Substitutions in a minibinder against a bacterial peroxiredoxin

The target was a bacterial thioredoxin-dependent peroxiredoxin, an enzyme that reduces peroxides. The binding site spanned a loop and the helix following it, a neighboring lysine-rich helix, and two strands joined by a phenylalanine-bearing turn. The binder was a 90-residue helical minibinder. All structures and binding effects described here were computed, not measured.

Target sequence: MVEVGQLAPDFELISDREETVRLSDFRGQKVVLYFYPKADTPGCTKQACALRDIHPQVESASTVVIGISPDKPVKLAKFREKYQLPFILLSDPDHQVAEAYGAWGEKRSFGKTYYGIVRSHFAIDEGGHLVEARLNVKPLSTADLALHLVTA

Starting binder sequence: EEEREYLEKQERFVNTLAESPEDEIEEIMKRLGLSDRDVQRAMYRLVDKVEEKYGYFPPDVDEDAYMNTETMEKMYEILKEALQEVADEQ

Computed backbone of the complex, before any changes:
């Protein structure tokens, strides 16, 4: 489990455009990083669309939004196109980056227990250090985090 | 083997639906006082209702055709029905 104040775990993942993206590429900017279970499902779409709708404010404040899921790049590309998503979408098919952030674990929904991506979001400062870390977040709360980061 | 694959597809569908719950559905479950066993019964009922309405489910097509935002929002409506039926049987 990551904690506020520590250096956020670095990663190297493939985007929906099949480009290599590293967290450390964004030193000098604030980063809103979030994990979601599956592209183009009701909660994940609600989360992504809320971020899209406020993205101009976030981008103009030199802040980057990165969404990570186990979906393959081709599915992420379809997700971006379908909903006109303007931010970075990265593929973590083995959930290893999610594990490094504590965003993979035991889930309990509809009376069942299973392992999966824990919907979560993180705020990372210009030096690469965590300033916010939340697990089990509701879909709309990530856009609220992003707005607070750029208006405070 | 075919039966096992079918059950695994059903399980993935149910788990995907569960991973993106609407607040409305969670409120219904709380209001109705459903136990974990009751919720599981409602999920089995959901699968039965989907099969009755749409035929063989999950269909023998690409998963993206039936596990997407639009399709799953329709399934939430059927789930509300199943939850109420299970609650009425208590």
């Amino acid at each position: 489990m990551v904690e506020v104040g520590q250096l956020a775990p670095d990663f190297e993942l493939i985007s929906d455009r099949e480009e290599t993206v590293r967290l450390s590429d964004f030193r000098g900017q604030k980063v809103v990083l979030y994990f979601y279970p599956k592209a183009d499902t009701p909660g994940c779409t609600k989360q992504a669309c809320a971020l899209r709708d406020i993205h101009p404010q976030v981008e103009s404040a030199s802040t980057v939004v990165i969404g990570i899921s186990p979906d393959k790049p081709v599915k992420l590309a379809k997700f971006r196109e379908k909903y006109q998503l303007p931010f970075i979408l990265l593929s973590d098919p083995d959930h290893q980056v999610a594990e490094a952030y504590g965003a993979w674990g035991e889930k309990r929904s509809f009376g069942k227990t299973y392992y999966g991506i824990v919907r979560s979001h993180f705020a990372i400062d210009e030096g690469g250090h965590l300033v916010e870390a939340r697990l089990n977040v509701k879909p709309l709360s990530t856009a609220d985090l992003a707005l607070h980061l750029v208006t405070a | 083997e075919e039966e096992r694959e079918y059950l695994e597809k059903q399980e993935r569908f149910v788990n995907t639906l569960a991973e993106s719950p609407e607040d409305e559905i969670e409120e219904i479950m709380k209001r109705l006082g459903l136990s974990d066993r009751d919720v599981q019964r409602a999920m089995y009922r959901l699968v039965d209702k989907v099969e009755e309405k749409y035929g063989y489910f999950p269909p023998d097509v690409d998963e993206d055709a039936y596990m997407n935002t639009e399709t799953m929002e329709k399934m939430y409506e059927i789930l509300k029905e199943a939850l109420q039926e299970v609650a009425d049987e208590q």

Each trial altered the parent sequence, meaning the best binder up to that point, and was compared with it. Substitutions were carried forward only where stated.

1. Methionine was put in place of Ala18 and leucine in place of Glu22, both in helix 1. Ala18 had rested against target Ser109 and Phe110, and Glu22 had formed a salt bridge with target Lys46. Predicted affinity was lower. Met18 additionally reached target Lys112, but Leu22 made no lasting contact, and binder Met29 and Leu79 left target Phe110. Losing either the salt bridge or that packing may have been responsible.

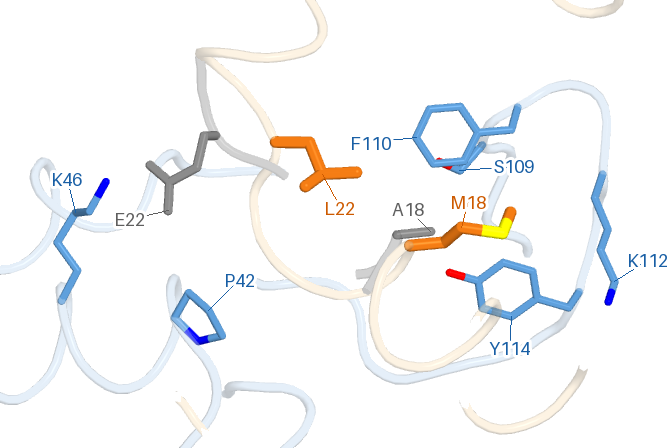
Methionine in place of Ala18 and leucine in place of Glu22, with old side chains gray, new ones orange, and target residues, including Lys46 and Phe110, blue. Only one of the repeated predictions is pictured each time, with dashes for its possible hydrogen bonds; the discussion ignores those that don't recur across predictions.

2. Arginine was put in place of Thr69, a helix 3 residue hydrogen-bonded to target Asp40, Thr41, Thr45 and Tyr83. The variant scored below the parent sequence. Arg69 kept the backbone pairing with Asp40 and a bond to Tyr83 but lost the other hydrogen bonds, suggesting that threonine's short, hydroxyl-bearing side chain suited this niche better.

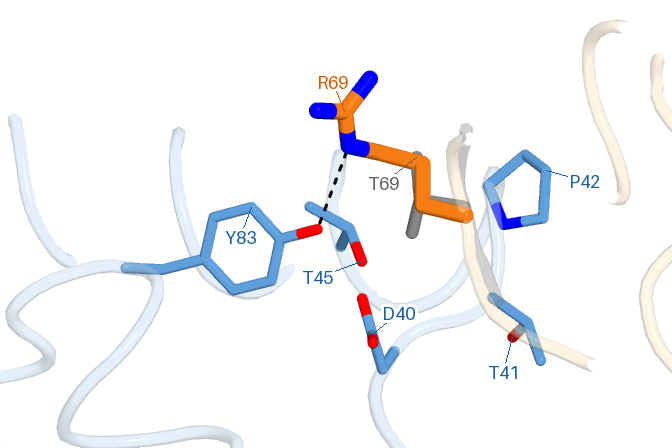
Arginine in place of Thr69, with target Asp40, Thr41, Thr45 and Tyr83.

3. Arginine in place of Glu19 was combined with aspartate in place of Glu63. Glu19, in helix 1, had lain against target Pro37, and loop residue Glu63 had paired with target Lys38. Predicted affinity was far lower. No reliable binding arrangement emerged, so contacts could not explain the loss.

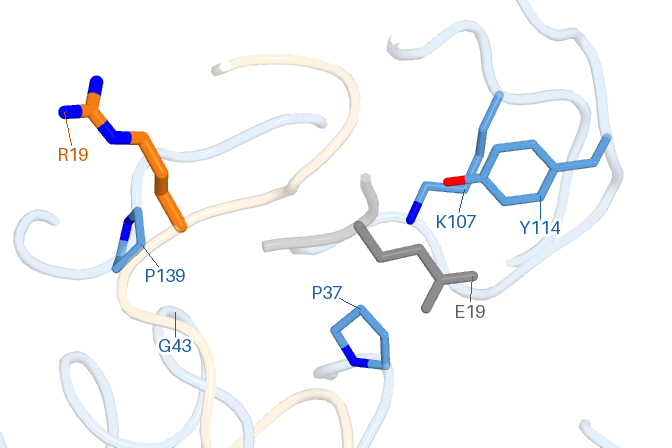
Arginine in place of Glu19, overlaid on the parent pose, with target Pro37, Lys107 and Tyr114.

4. Arginine in place of Glu19, beside target Pro37, was next paired with proline in place of Glu73, which had touched target Pro42 from helix 3. This variant scored far below the parent sequence, and its placement was uncertain. Arg19, shared with trial 3, may have been repelled by target Lys107 and Arg119, but it was never tested alone.

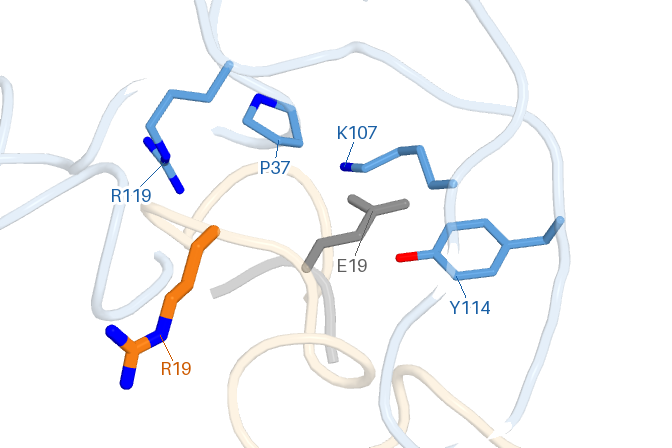
Arginine in place of Glu19, overlaid on the parent pose, with target Pro37, Lys107 and Arg119.

5. Aspartate was put in place of Ser20, a helix 1 residue that had only grazed target Thr41. Predicted affinity was higher, and Asp20 was carried forward. It lay against target Pro37 and formed a salt bridge with target Arg119. This charge pairing probably helped, although other contacts also changed: binder Gln40 gained a hydrogen bond to the target Phe110 backbone, while binder Glu11 and Glu22 lost their salt bridges.

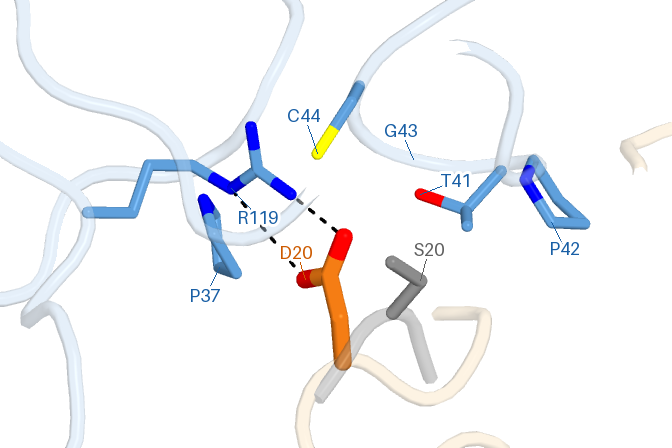
Aspartate in place of Ser20, with target Pro37, Thr41 and Arg119.

6. This trial put leucine in place of Ala18, tyrosine in place of Asp20, valine in place of Asp36 (helix 2) and glutamine in place of Leu79 (helix 3). Ala18 and Leu79 had touched target Phe110, while Asp20 and Asp36 had paired with target Arg119 and Arg108, respectively. The design scored far below the parent sequence. Tyr20 lay against target Lys38 and Thr41, Leu18 and Val36 touched Phe110, and Gln79 disengaged. Loss of the salt bridges plausibly contributed.

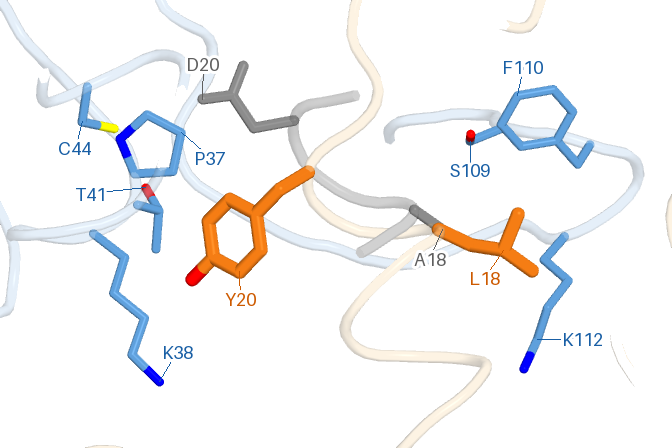
Tyrosine in place of Asp20 and leucine in place of Ala18, with target Lys38, Thr41 and Phe110.

7. Glutamine went in place of Asp64, isoleucine in place of both Thr69 and Leu79, and lysine in place of Glu73. Loop residue Asp64 had paired with target Lys75 and Lys78, Thr69 had bonded around target Asp40, and Glu73 and Leu79 had touched target Pro42 and Phe110, respectively. Predicted affinity was much lower, and the binder could not be placed reliably. Given trial 2, removing the threonine hydroxyl was one possible cause.

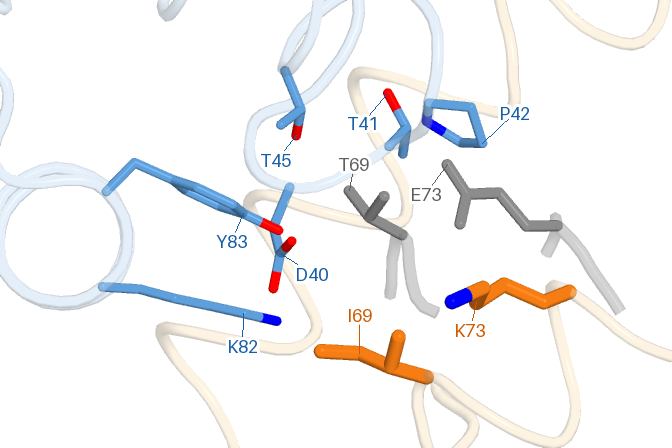
Isoleucine in place of Thr69 and lysine in place of Glu73, overlaid on the parent pose, with target Asp40 and Pro42.

8. Glutamine was put in place of Asp20, the partner of target Arg119, and methionine in place of Val39, which had touched target Phe110 from helix 2. The pair scored below the parent sequence. Gln20 hydrogen-bonded to target Thr41, and Met39 still met Phe110, but binder Pro21 and Met29 left that ring. The missing charge or the disturbed packing could have accounted for the decline.

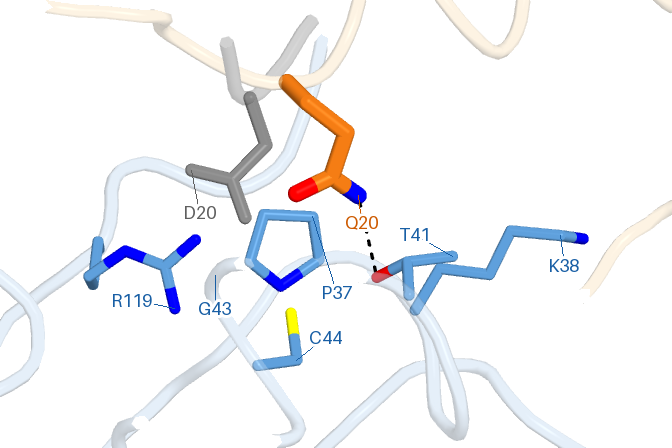
Glutamine in place of Asp20, with target Thr41 and Arg119.

9. Isoleucine was tried in place of Val39, against target Phe110. Predicted affinity was essentially unchanged. Ile39 kept the contact, suggesting room for a slightly larger branched side chain.

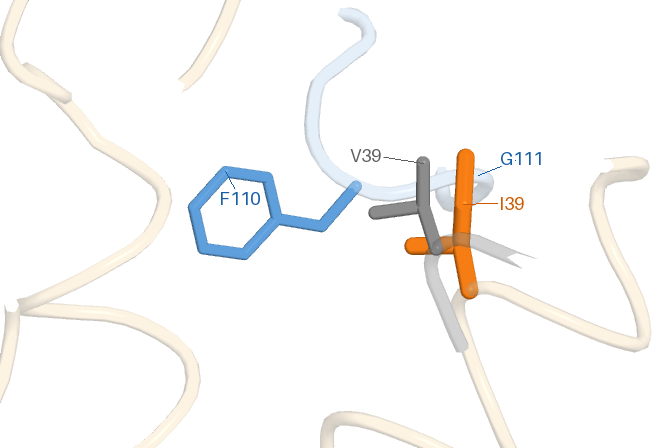
Isoleucine in place of Val39, with target Phe110 and Gly111.

10. Glutamine went in place of Ala18 and tyrosine in place of Val39, both former contacts of target Phe110. The result scored far below the parent sequence. No dependable complex was predicted, so crowding around the ring by the larger side chains remained a conjecture.

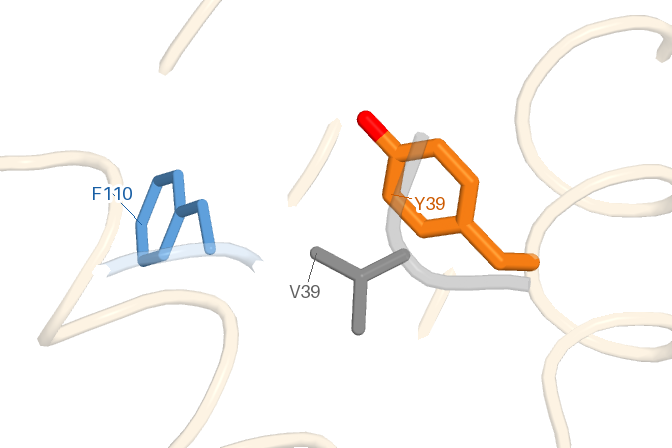
Tyrosine in place of Val39, overlaid on the parent pose, with target Phe110.

11. Leucine was put in place of Asp64, which had formed salt bridges with target Lys75 and Lys78. Predicted affinity was far lower. The binder shifted, bringing Leu64 against target Phe110 and separating binder Asp20 from target Pro37. The aspartate's attraction to the lysines had probably helped to orient the binder.

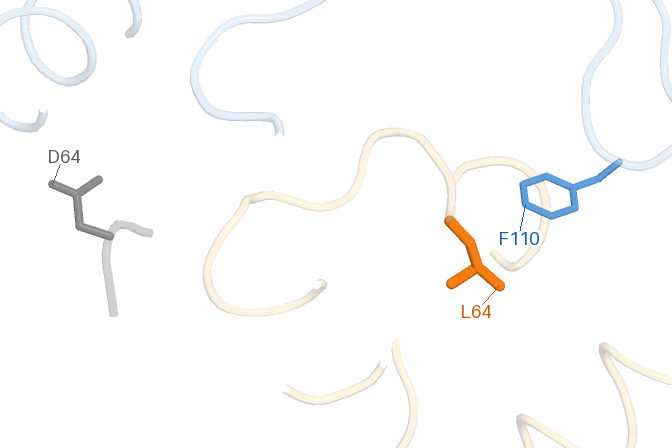
Leucine in place of Asp64, with target Phe110 and the parent binder overlaid on the new pose.

12. Two loop positions received serine in place of Pro58 and leucine in place of Met67. Pro58 had made no persistent contact, and Met67 had brushed target Lys38, Asp40 and Lys75. The variant scored above the parent sequence, and both substitutions were kept. Ser58 stayed off the target and Leu67 only skimmed Lys38 and Asp40, so the contacts did not explain the gain.

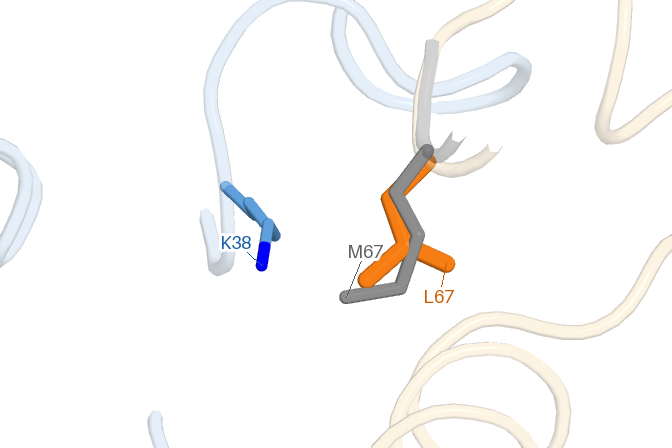
Leucine in place of Met67, with target Lys38.

13. Helix 1 received isoleucine in place of Thr16, phenylalanine in place of Leu17 and glutamine in place of Pro21, alongside serine in place of loop residue Asp60. Thr16 had touched target Lys38, Pro21 and (faintly) Leu17 had touched target Phe110, and Asp60 had lacked a steady partner. Predicted affinity was higher, and all four were retained. None of the new residues made more than glancing contact, but binder Glu11 and Asn15 gained a salt bridge and a hydrogen bond, respectively, with target Lys112. The benefit may therefore have been indirect.

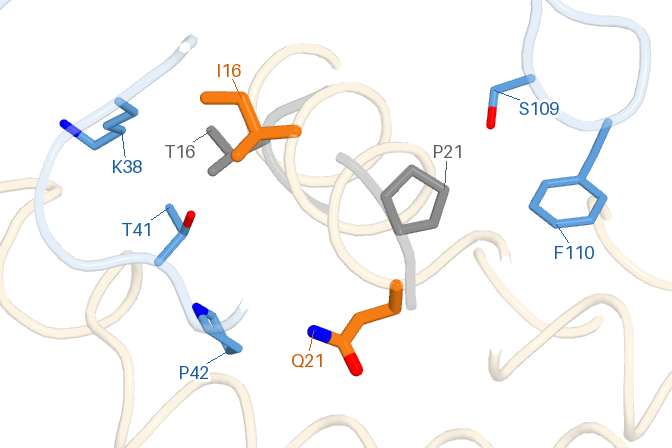
Isoleucine in place of Thr16 and glutamine in place of Pro21, with target Lys38, Pro42 and Phe110.

14. This trial put isoleucine in place of Asp36, histidine in place of Asn68, tyrosine in place of Thr69 and valine in place of Met72. Asp36 had bonded to the target Gly111 backbone, Asn68 had grazed target Asp40, Thr69 had held its hydrogen-bond network, and Met72 had covered target Thr41 and Pro42. The design scored far below the parent sequence. The binder moved, Ile36 touched target Phe110, His68 and Tyr69 found no stable partner, and Val72 made only faint contact. Losing the threonine network likely contributed.

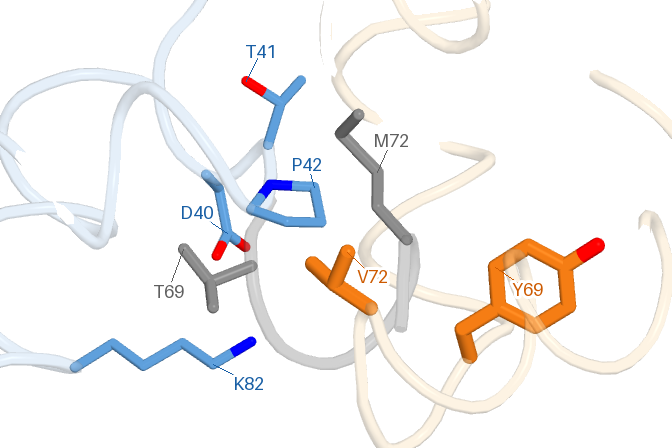
Tyrosine in place of Thr69 and valine in place of Met72, with target Asp40, Thr41 and Pro42 and the parent binder overlaid on the new pose.

15. Glutamine was put in place of Glu19, which by then lay against target Lys107. The variant scored about level with the parent sequence. Gln19 kept that contact and hydrogen-bonded to the target Ile117 backbone. A negative charge thus seemed dispensable, hinting that any harm from arginine here had come from its positive charge or bulk.

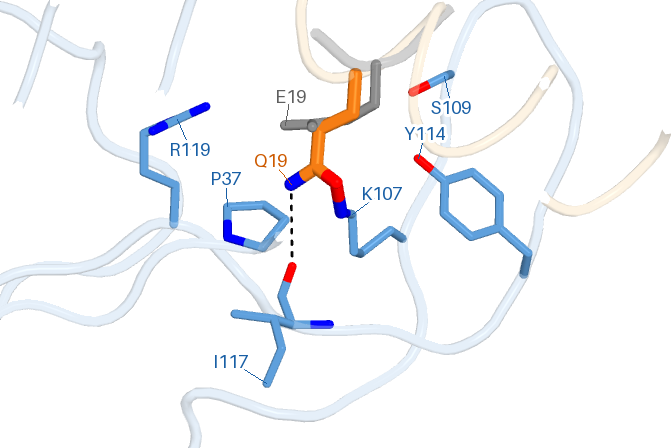
Glutamine in place of Glu19, with target Lys107 and Ile117.

16. Proline was tested alone in place of Glu73, a contact of target Pro42. There was little change in predicted affinity. Pro73 lost the contact, which apparently mattered little. This pointed further toward Arg19 as the liability in trial 4, although the parent sequences differed.

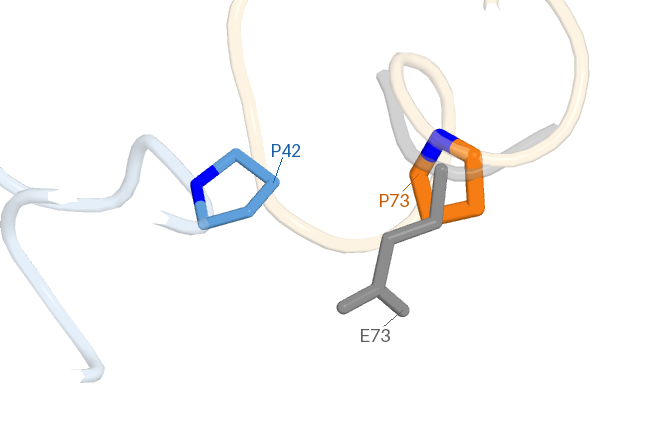
Proline in place of Glu73, with target Pro42.

17. Glutamine went in place of Asp36, which had touched target Phe110 and hydrogen-bonded to the target Gly111 backbone. Predicted affinity stayed about the same. Gln36 retained only the Phe110 contact, suggesting that the hydrogen bond was not essential.

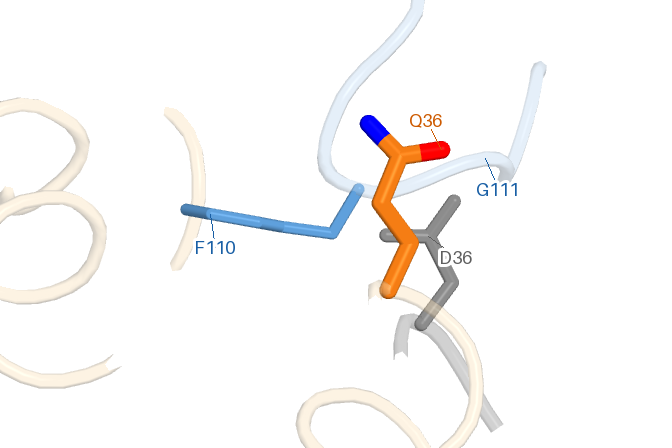
Glutamine in place of Asp36, with target Phe110 and Gly111.

The best design came from trial 13 and scored far above the starting binder, with a confidently predicted interface. It carried Ile16, Phe17, Asp20, Gln21, Ser58, Ser60 and Leu67.

Final binder sequence: EEEREYLEKQERFVNIFAEDQEDEIEEIMKRLGLSDRDVQRAMYRLVDKVEEKYGYFSPSVDEDAYLNTETMEKMYEILKEALQEVADEQ

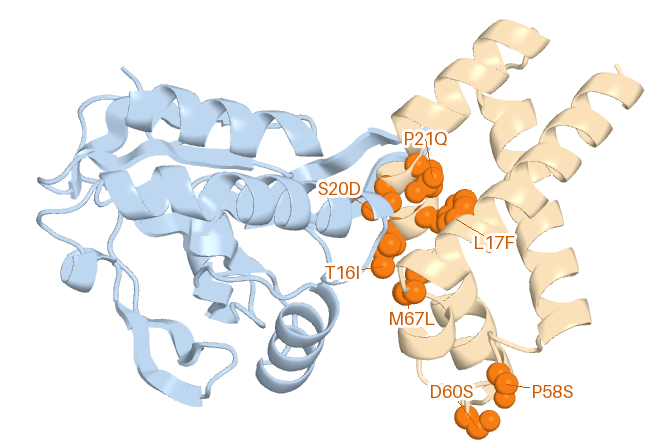
The final complex, with the target pale blue, the binder pale orange and side chains differing from the start as orange spheres.

Overall, the predictions favored short polar or acidic side chains at three binder positions. Threonine at 69 hydrogen-bonded to target Asp40, Thr41, Thr45 and Tyr83. Aspartate at 64 paired with target Lys38 and Lys75 in the final model. Aspartate at 20 initially paired with target Arg119, but in the final model bonded to target Thr41 and the Gly43 backbone. Around target Phe110, the favored designs supplied largely nonpolar packing from binder Ala18, Ile25, Met29 and valine or isoleucine at 39. Glutamine at 19 or 36 and proline at 73 were tolerated without gain. The predictions disfavored arginine at 69 and, strongly, leucine at 64. Less certainly, because these came only in combinations, they also disfavored arginine at 19, larger neutral residues at 20, and bulky residues at 18 or 39.